# Side-chain edits in a minibinder against a bacterial sulfurtransferase

The target was a bacterial rhodanese-related sulfurtransferase.

Target sequence: MPNGTMSNLERLQAWYQAQCNEDWEHQFGVKISTLDNPGWKLEIDLEGTELEKAQFDELKVNYDSESDWIICQVKDRKFVGASGPLLLDKMVAAFLEWSDSIQKIQARDAVNCASAKSVKRQE

Starting binder sequence: NERRKMAKAKKMIKQMARTYEAFLELVAEELESGELSPEEAAEWFEMFAKYVEMFLEELKEFLNQ

In silico complex, binder last:
């Protein structure tokens, strides 16, 4: 599906819907909340998703102000971000770019795996 | 139980759909860049078809448990 014109929120919604299977969403999901810094906190459960074991290079940027900062990392099978008040969209973008990159790697591995007769990555 | 089995099967199918979409985008990008010839692209589709066949066998085995 084309994502070139979708907002990051629409893309996050699509990712969430893709995880839903009438089971996962009863335990897991996406949480967005405010911090009293002020700022935002973003938590995305990765357990049971294609991202569960994927590597994420920690994003940590301080733009030389108390309101202009962002930290994103993966820990405990969650994508966890915190940011200043105007950077929520950047956290969502960081997650989506990572998810897209992992999906491209999986697509390339699928081509290579079929030629090597290796299919059993899970189970 | 059957509900959890169906939920997992649904997730497996949805994940394959996303992998296929990512594969199509990769092929399009590589063709546009010139890194992939049309002949090579046909080979990639053949390999991906084998990957889908392996997925279907895995799905059938899972559903027969």
């Amino acid at each position: 599906m084309p994502n070139g014109t979708m907002s990051n929120l629409e893309r996050l919604q699509a990712w969430y819907q893709a995880q839903c299977n009438e089971d996962w969403e009863h335990q897991f999901g996406v949480k967005i909340s405010t911090l009293d810094n002020p700022g935002w906190k973003l938590e995305i459960d990765l357990e049971g998703t294609e991202l569960e074991k994927a590597q994420f290079d920690e994003l940590k940027v301080n733009y030389d102000s108390e309101s202009d900062w962002i930290i994103c990392q993966v820990k405990d099978r969650k994508f966890v971000g915190a940011s200043g008040p105007l950077l929520l969209d950047k956290m969502v973008a960081a997650f989506l770019e990572w998810s897209d990159s992992i999906q491209k790697i999986q697509a390339r591995d699928a081509v290579n795996c079929a030629s090597a007769k290796s299919v059993k990555r899970q189970e | 139980n059957e509900r959890r089995k169906m939920a997992k099967a649904k997730k497996m199918i949805k994940q394959m759909a996303r992998t296929y979409e990512a594969f199509l985008e990769l092929v399009a990008e590589e063709l546009e860049s010139g890194e992939l010839s049309p002949e090579e692209a046909a080979e990639w589709f053949e390999m991906f078809a084998k990957y889908v066949e392996m997925f279907l066998e895995e799905l059938k085995e899972f559903l027969n448990q």

All structures and effects on binding described here were computed, not measured in a laboratory.

## 1. Variant T19→L

T19→L gave much tighter computed binding than the starting design and was carried forward. Threonine in the binder's first helix had only grazed target Q106 and A107, whereas leucine rested against both. The longer, nonpolar side chain probably filled this space better.

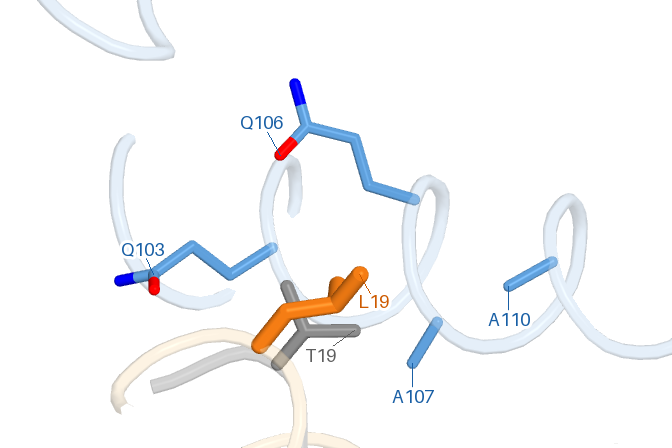
T19→L beside target Q103, Q106, A107 and A110, with the old side chain gray, the new one orange and target residues blue. These views use one predicted model apiece and draw its polar contacts as dashes; a bond that most other predictions lack is treated as absent in the text.

## 2. Variant L19→M

The predicted outcome of L19→M was a large loss of binding, and leucine stayed. Methionine reached the same target residues, Q106 and A107, so the contacts did not explain the loss. Its flexible, unbranched chain may have fitted less snugly.

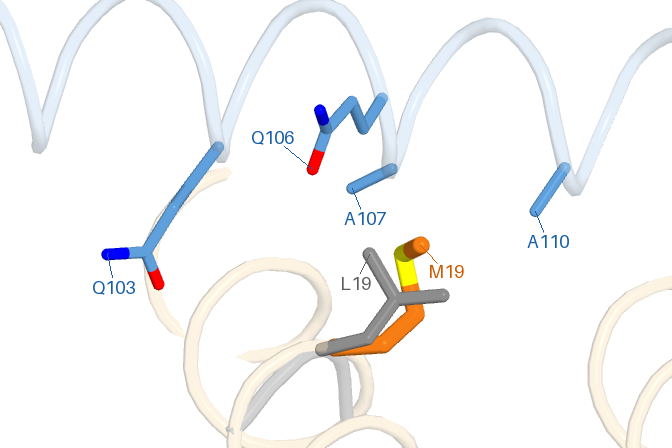
L19→M near target Q103, Q106, A107 and A110.

## 3. Variant W44→D

W44→D reinforced the modelled interaction and was kept. Like tryptophan, aspartate in the second helix touched target V111, but it added a salt bridge to target R108, the likely source of the gain. Binder Q15 and F48 picked up contacts with target E50 and V111, respectively, while binder K11 lost its hydrogen bond to the target Q19 backbone.

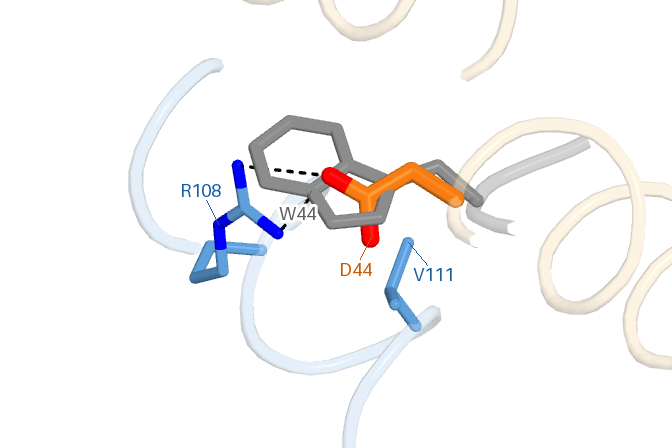
W44→D with target R108 and V111.

## 4. Variant M47→N/A49→G

After M47→N/A49→G, predicted affinity was about the same, and neither edit was retained. In the second helix, methionine had spanned target V111, A114 and S115, while asparagine reached only S115. Binder position 49 had no lasting target contact either way, and binder Q15 lost touch with target E50.

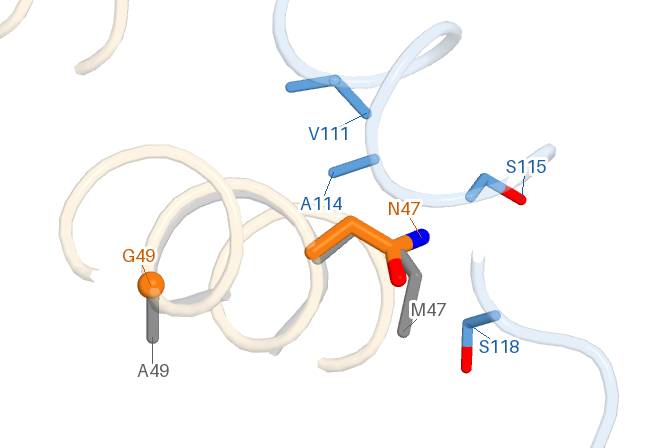
M47→N/A49→G with target V111, A114, S115 and S118.

## 5. Variant L19→F

Per the model, binding after L19→F fell far below that of the best design so far, and the edit was dropped. The variant could not be placed reliably on the target, leaving its contacts unknown. A rigid ring may have been too bulky for leucine's place against target Q106 and A107.

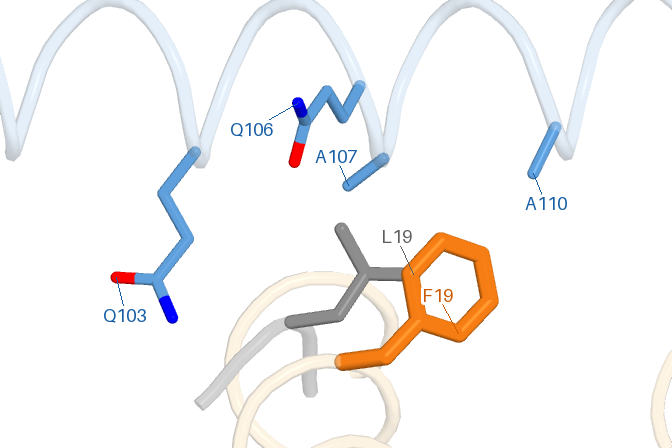
L19→F near target Q103, Q106, A107 and A110.

## 6. Variant L26→E

With L26→E, affinity was expected to decrease, so leucine remained. This first-helix residue had lain against target K104 and R108, whereas glutamate touched only K104 and formed no salt bridge. Although positively charged, lysine and arginine have long hydrocarbon stems, which probably suited leucine better.

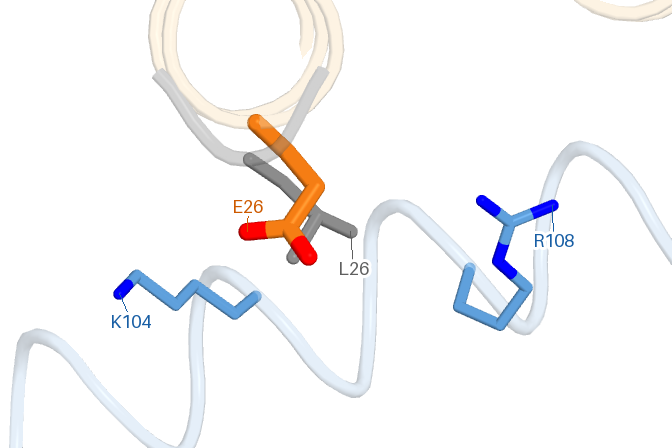
L26→E with target K104 and R108.

## 7. Variant K10→R/L26→A

Computed binding for K10→R/L26→A was much weaker, and both edits were discarded. In the first helix, arginine preserved lysine's salt bridge to target E22, lay against that residue and traded close packing with target N21 for a hydrogen bond to its backbone. Alanine lost leucine's contacts with target K104 and R108. That loss was a plausible cause, although the edits were not separated.

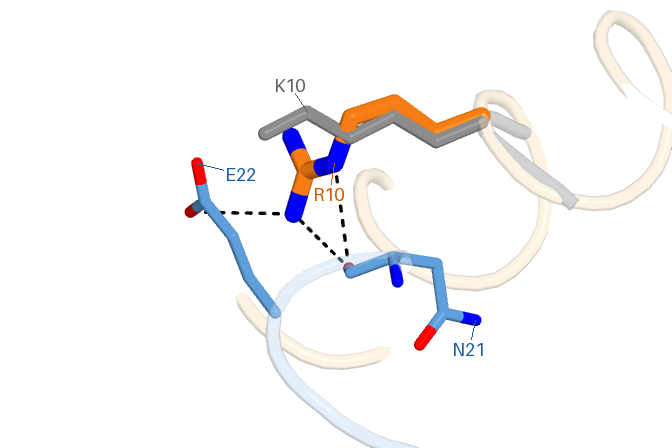
The K10→R edit with target N21 and E22.

## 8. Variant Q15→R/K60→E

The predicted outcome of Q15→R/K60→E was a gain in binding, and both edits entered the best design so far. Like glutamine, arginine in the first helix lay against target E50, while second-helix position 60 had no persistent target contact before or after. Binder R18 lost its hydrogen bond to the target A18 backbone. A positive charge beside acidic E50 may have helped, but no new salt bridge appeared and neither edit could be credited alone.

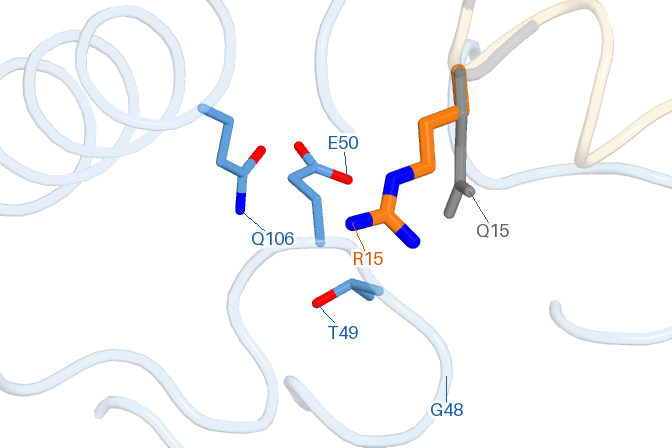
The Q15→R edit with target G48, T49, E50 and Q106.

## 9. Variant Y51→K

Y51→K severely undermined the modelled interaction and was not kept. Tyrosine in the second helix had covered target A110 and C113. Lysine reached only A110, and binder F48 lost its own contact there. A broad ring probably suited this nonpolar patch better than a slender, charged chain.

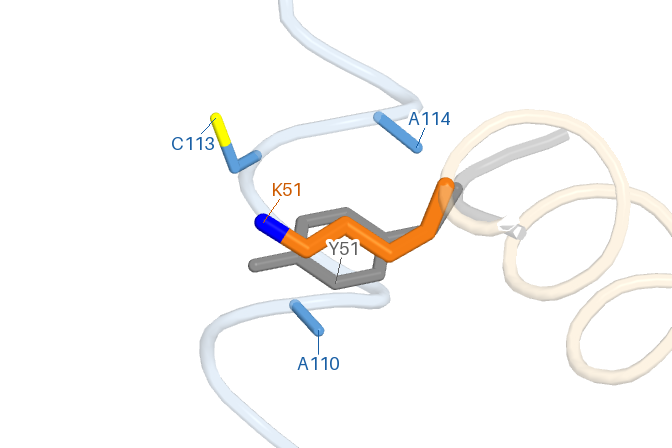
Y51→K with target A110, C113 and A114.

## 10. Variant E25→D/L26→Y

After E25→D/L26→Y, predicted affinity was much lower, and the pair was set aside. Binder position 25 only brushed target K104 with either acid. Tyrosine kept leucine's contact with target R108 but lost K104. The ring may have fitted poorly, though its effect was not isolated.

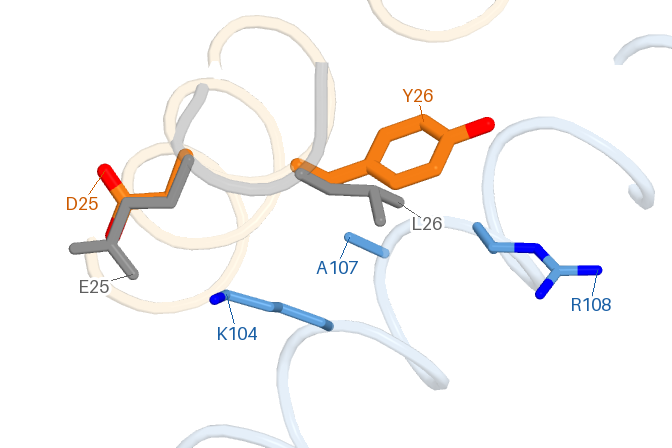
E25→D/L26→Y with target K104, A107 and R108.

## 11. Variant L19→M

Per the model, L19→M, now made alongside D44, R15 and E60, moved binding downward, and leucine again stayed. Methionine still met target Q106 and A107. Binder R18 regained its hydrogen bond to the target A18 backbone, but binder K14 and F48 lost contact with target A18 and A110, respectively. Methionine may have subtly changed how the helices sat.

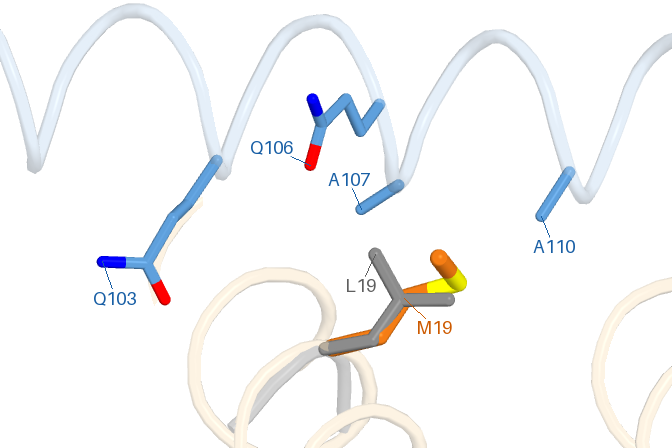
L19→M beside target Q103, Q106, A107 and A110.

## 12. Variant M47→N

With M47→N alone, affinity was expected to stay essentially level, and methionine was retained. Asparagine kept contact with target V111 and S115 but not A114. Binder K50 gained a hydrogen bond to target S118, while binder F48 lost touch with target A110. These changes may have offset one another.

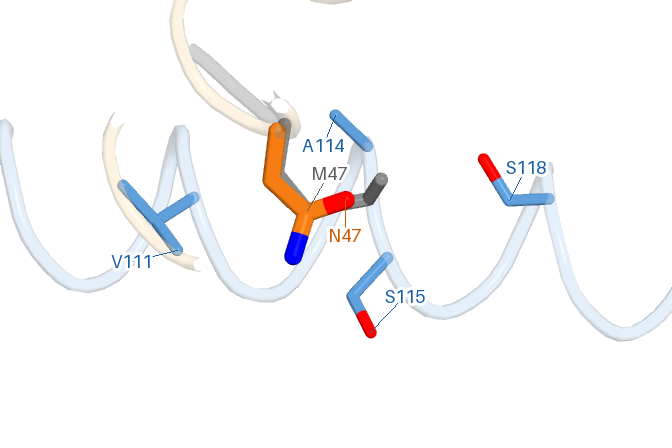
M47→N with target V111, A114, S115 and S118.

## 13. Variant E43→Q

Computed binding for E43→Q was practically unaltered, and the edit was not adopted. Neutralizing this second-helix glutamate removed its salt bridge to target R121. Binder K50 gained a hydrogen bond to target S118 but came near the like charge of R121. The bridge, made to a loop near the target's end, apparently contributed little.

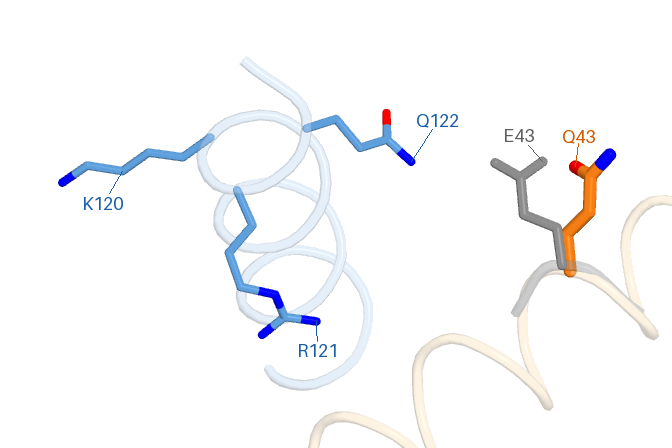
E43→Q with target K120, R121 and Q122.

## 14. Variant E32→Q

The predicted outcome of E32→Q was no real change in binding, so glutamate stayed. Neither side chain at this first-helix position engaged the target consistently, which probably explained why the charge mattered little.

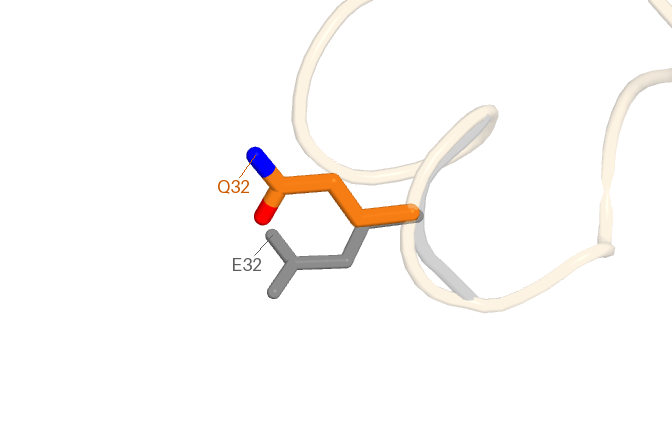
E32→Q, with no target residue close enough to be drawn.

## 15. Variant N1→S

N1→S left the modelled interaction essentially undisturbed and was not carried forward. The binder's N-terminal residue made no sustained target contact in either form. New contacts of binder A22 with target K104 and binder M54 with target A114 brought no evident benefit.

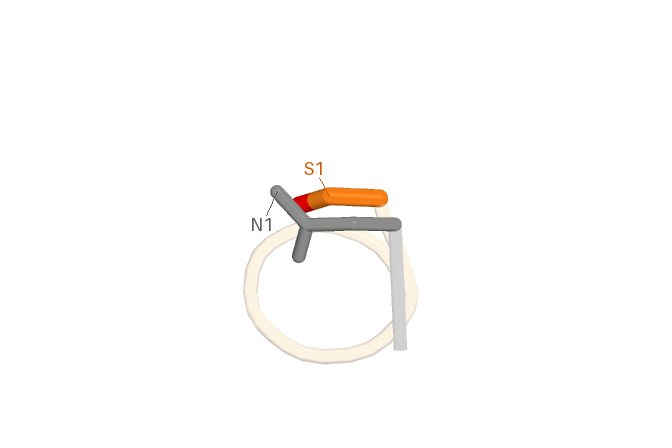
N1→S, with no target residue within drawing range.

## 16. Variant L26→F

After L26→F, predicted affinity was lower, and leucine was retained. Phenylalanine kept contact with target K104 and R108 and added A107, while binder A22 also reached K104. These wider contacts did not explain the decline, though the flat ring may have matched the surface less well.

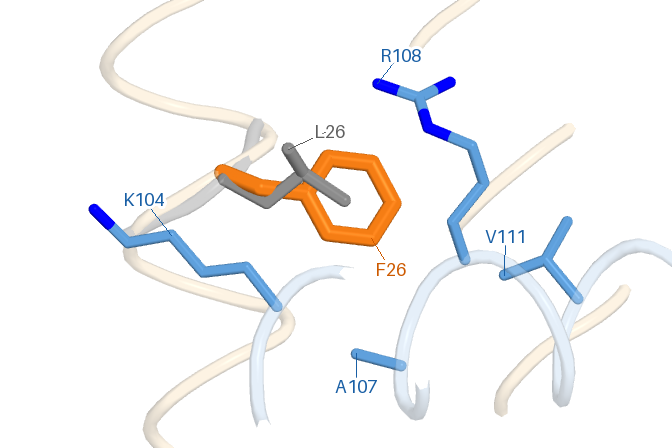
L26→F with target K104, A107, R108 and V111.

## 17. Variant K14→N/Y51→E

Per the model, binding after K14→N/Y51→E dropped sharply, and neither edit was kept. First-helix lysine had hydrogen-bonded to the backbone of target Q17 and C20 and lain against A18, whereas asparagine bonded only to the A18 backbone. Glutamate touched target A110 but lost C113. Binder F48 also lost target A110, while binder A22 gained target K104. The changes around position 51 echoed Y51→K, but either edit could have contributed.

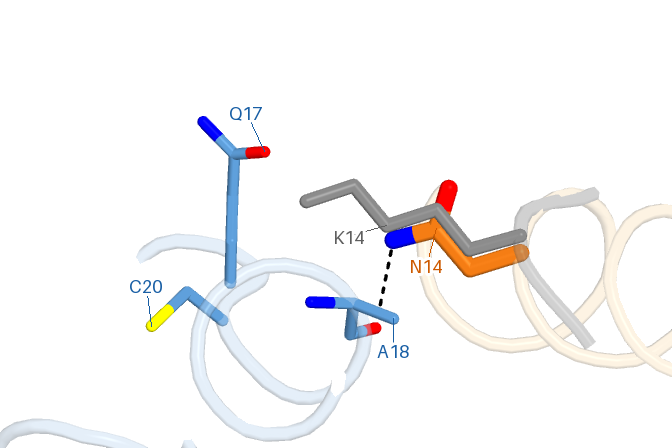
The K14→N edit with target Q17, A18 and C20.

## The best design and what the target favored

The best design was variant 8, carrying Q15→R/T19→L/W44→D/K60→E. It had a confidently modelled interface and much stronger predicted binding than the start.

Final binder sequence: NERRKMAKAKKMIKRMARLYEAFLELVAEELESGELSPEEAAEDFEMFAKYVEMFLEELEEFLNQ

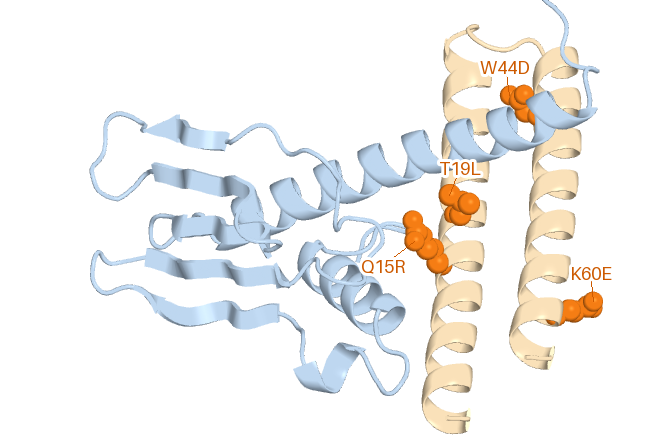
The final complex, with the target pale blue, the binder pale orange and side chains differing from the start as orange spheres.

The predictions favored well-fitted, largely nonpolar side chains along the target helix from Q103 to S115. Binder L19 suited target Q106 and A107, binder L26 suited target K104 and R108, and binder Y51 suited target A110 and C113. Binder F23 and F48 also met target V111 but were never varied.

Charged partners surrounded this core. Aspartate was preferred to tryptophan at binder position 44, beside target R108, and the unvaried binder E29 and E30 paired with target K104 and R108. Basic binder residues K10, K14, R15 and R18 met the target's Q17–E22 segment and E50, although none was edited alone. Binder positions 1, 32, 43 and 47 tolerated the polar replacements tried.

The predictions disfavored threonine, methionine or phenylalanine at binder position 19, glutamate or phenylalanine at 26, and lysine at 51. Alanine or tyrosine at 26 and glutamate at 51 also appeared best avoided, though each was tested only alongside another edit.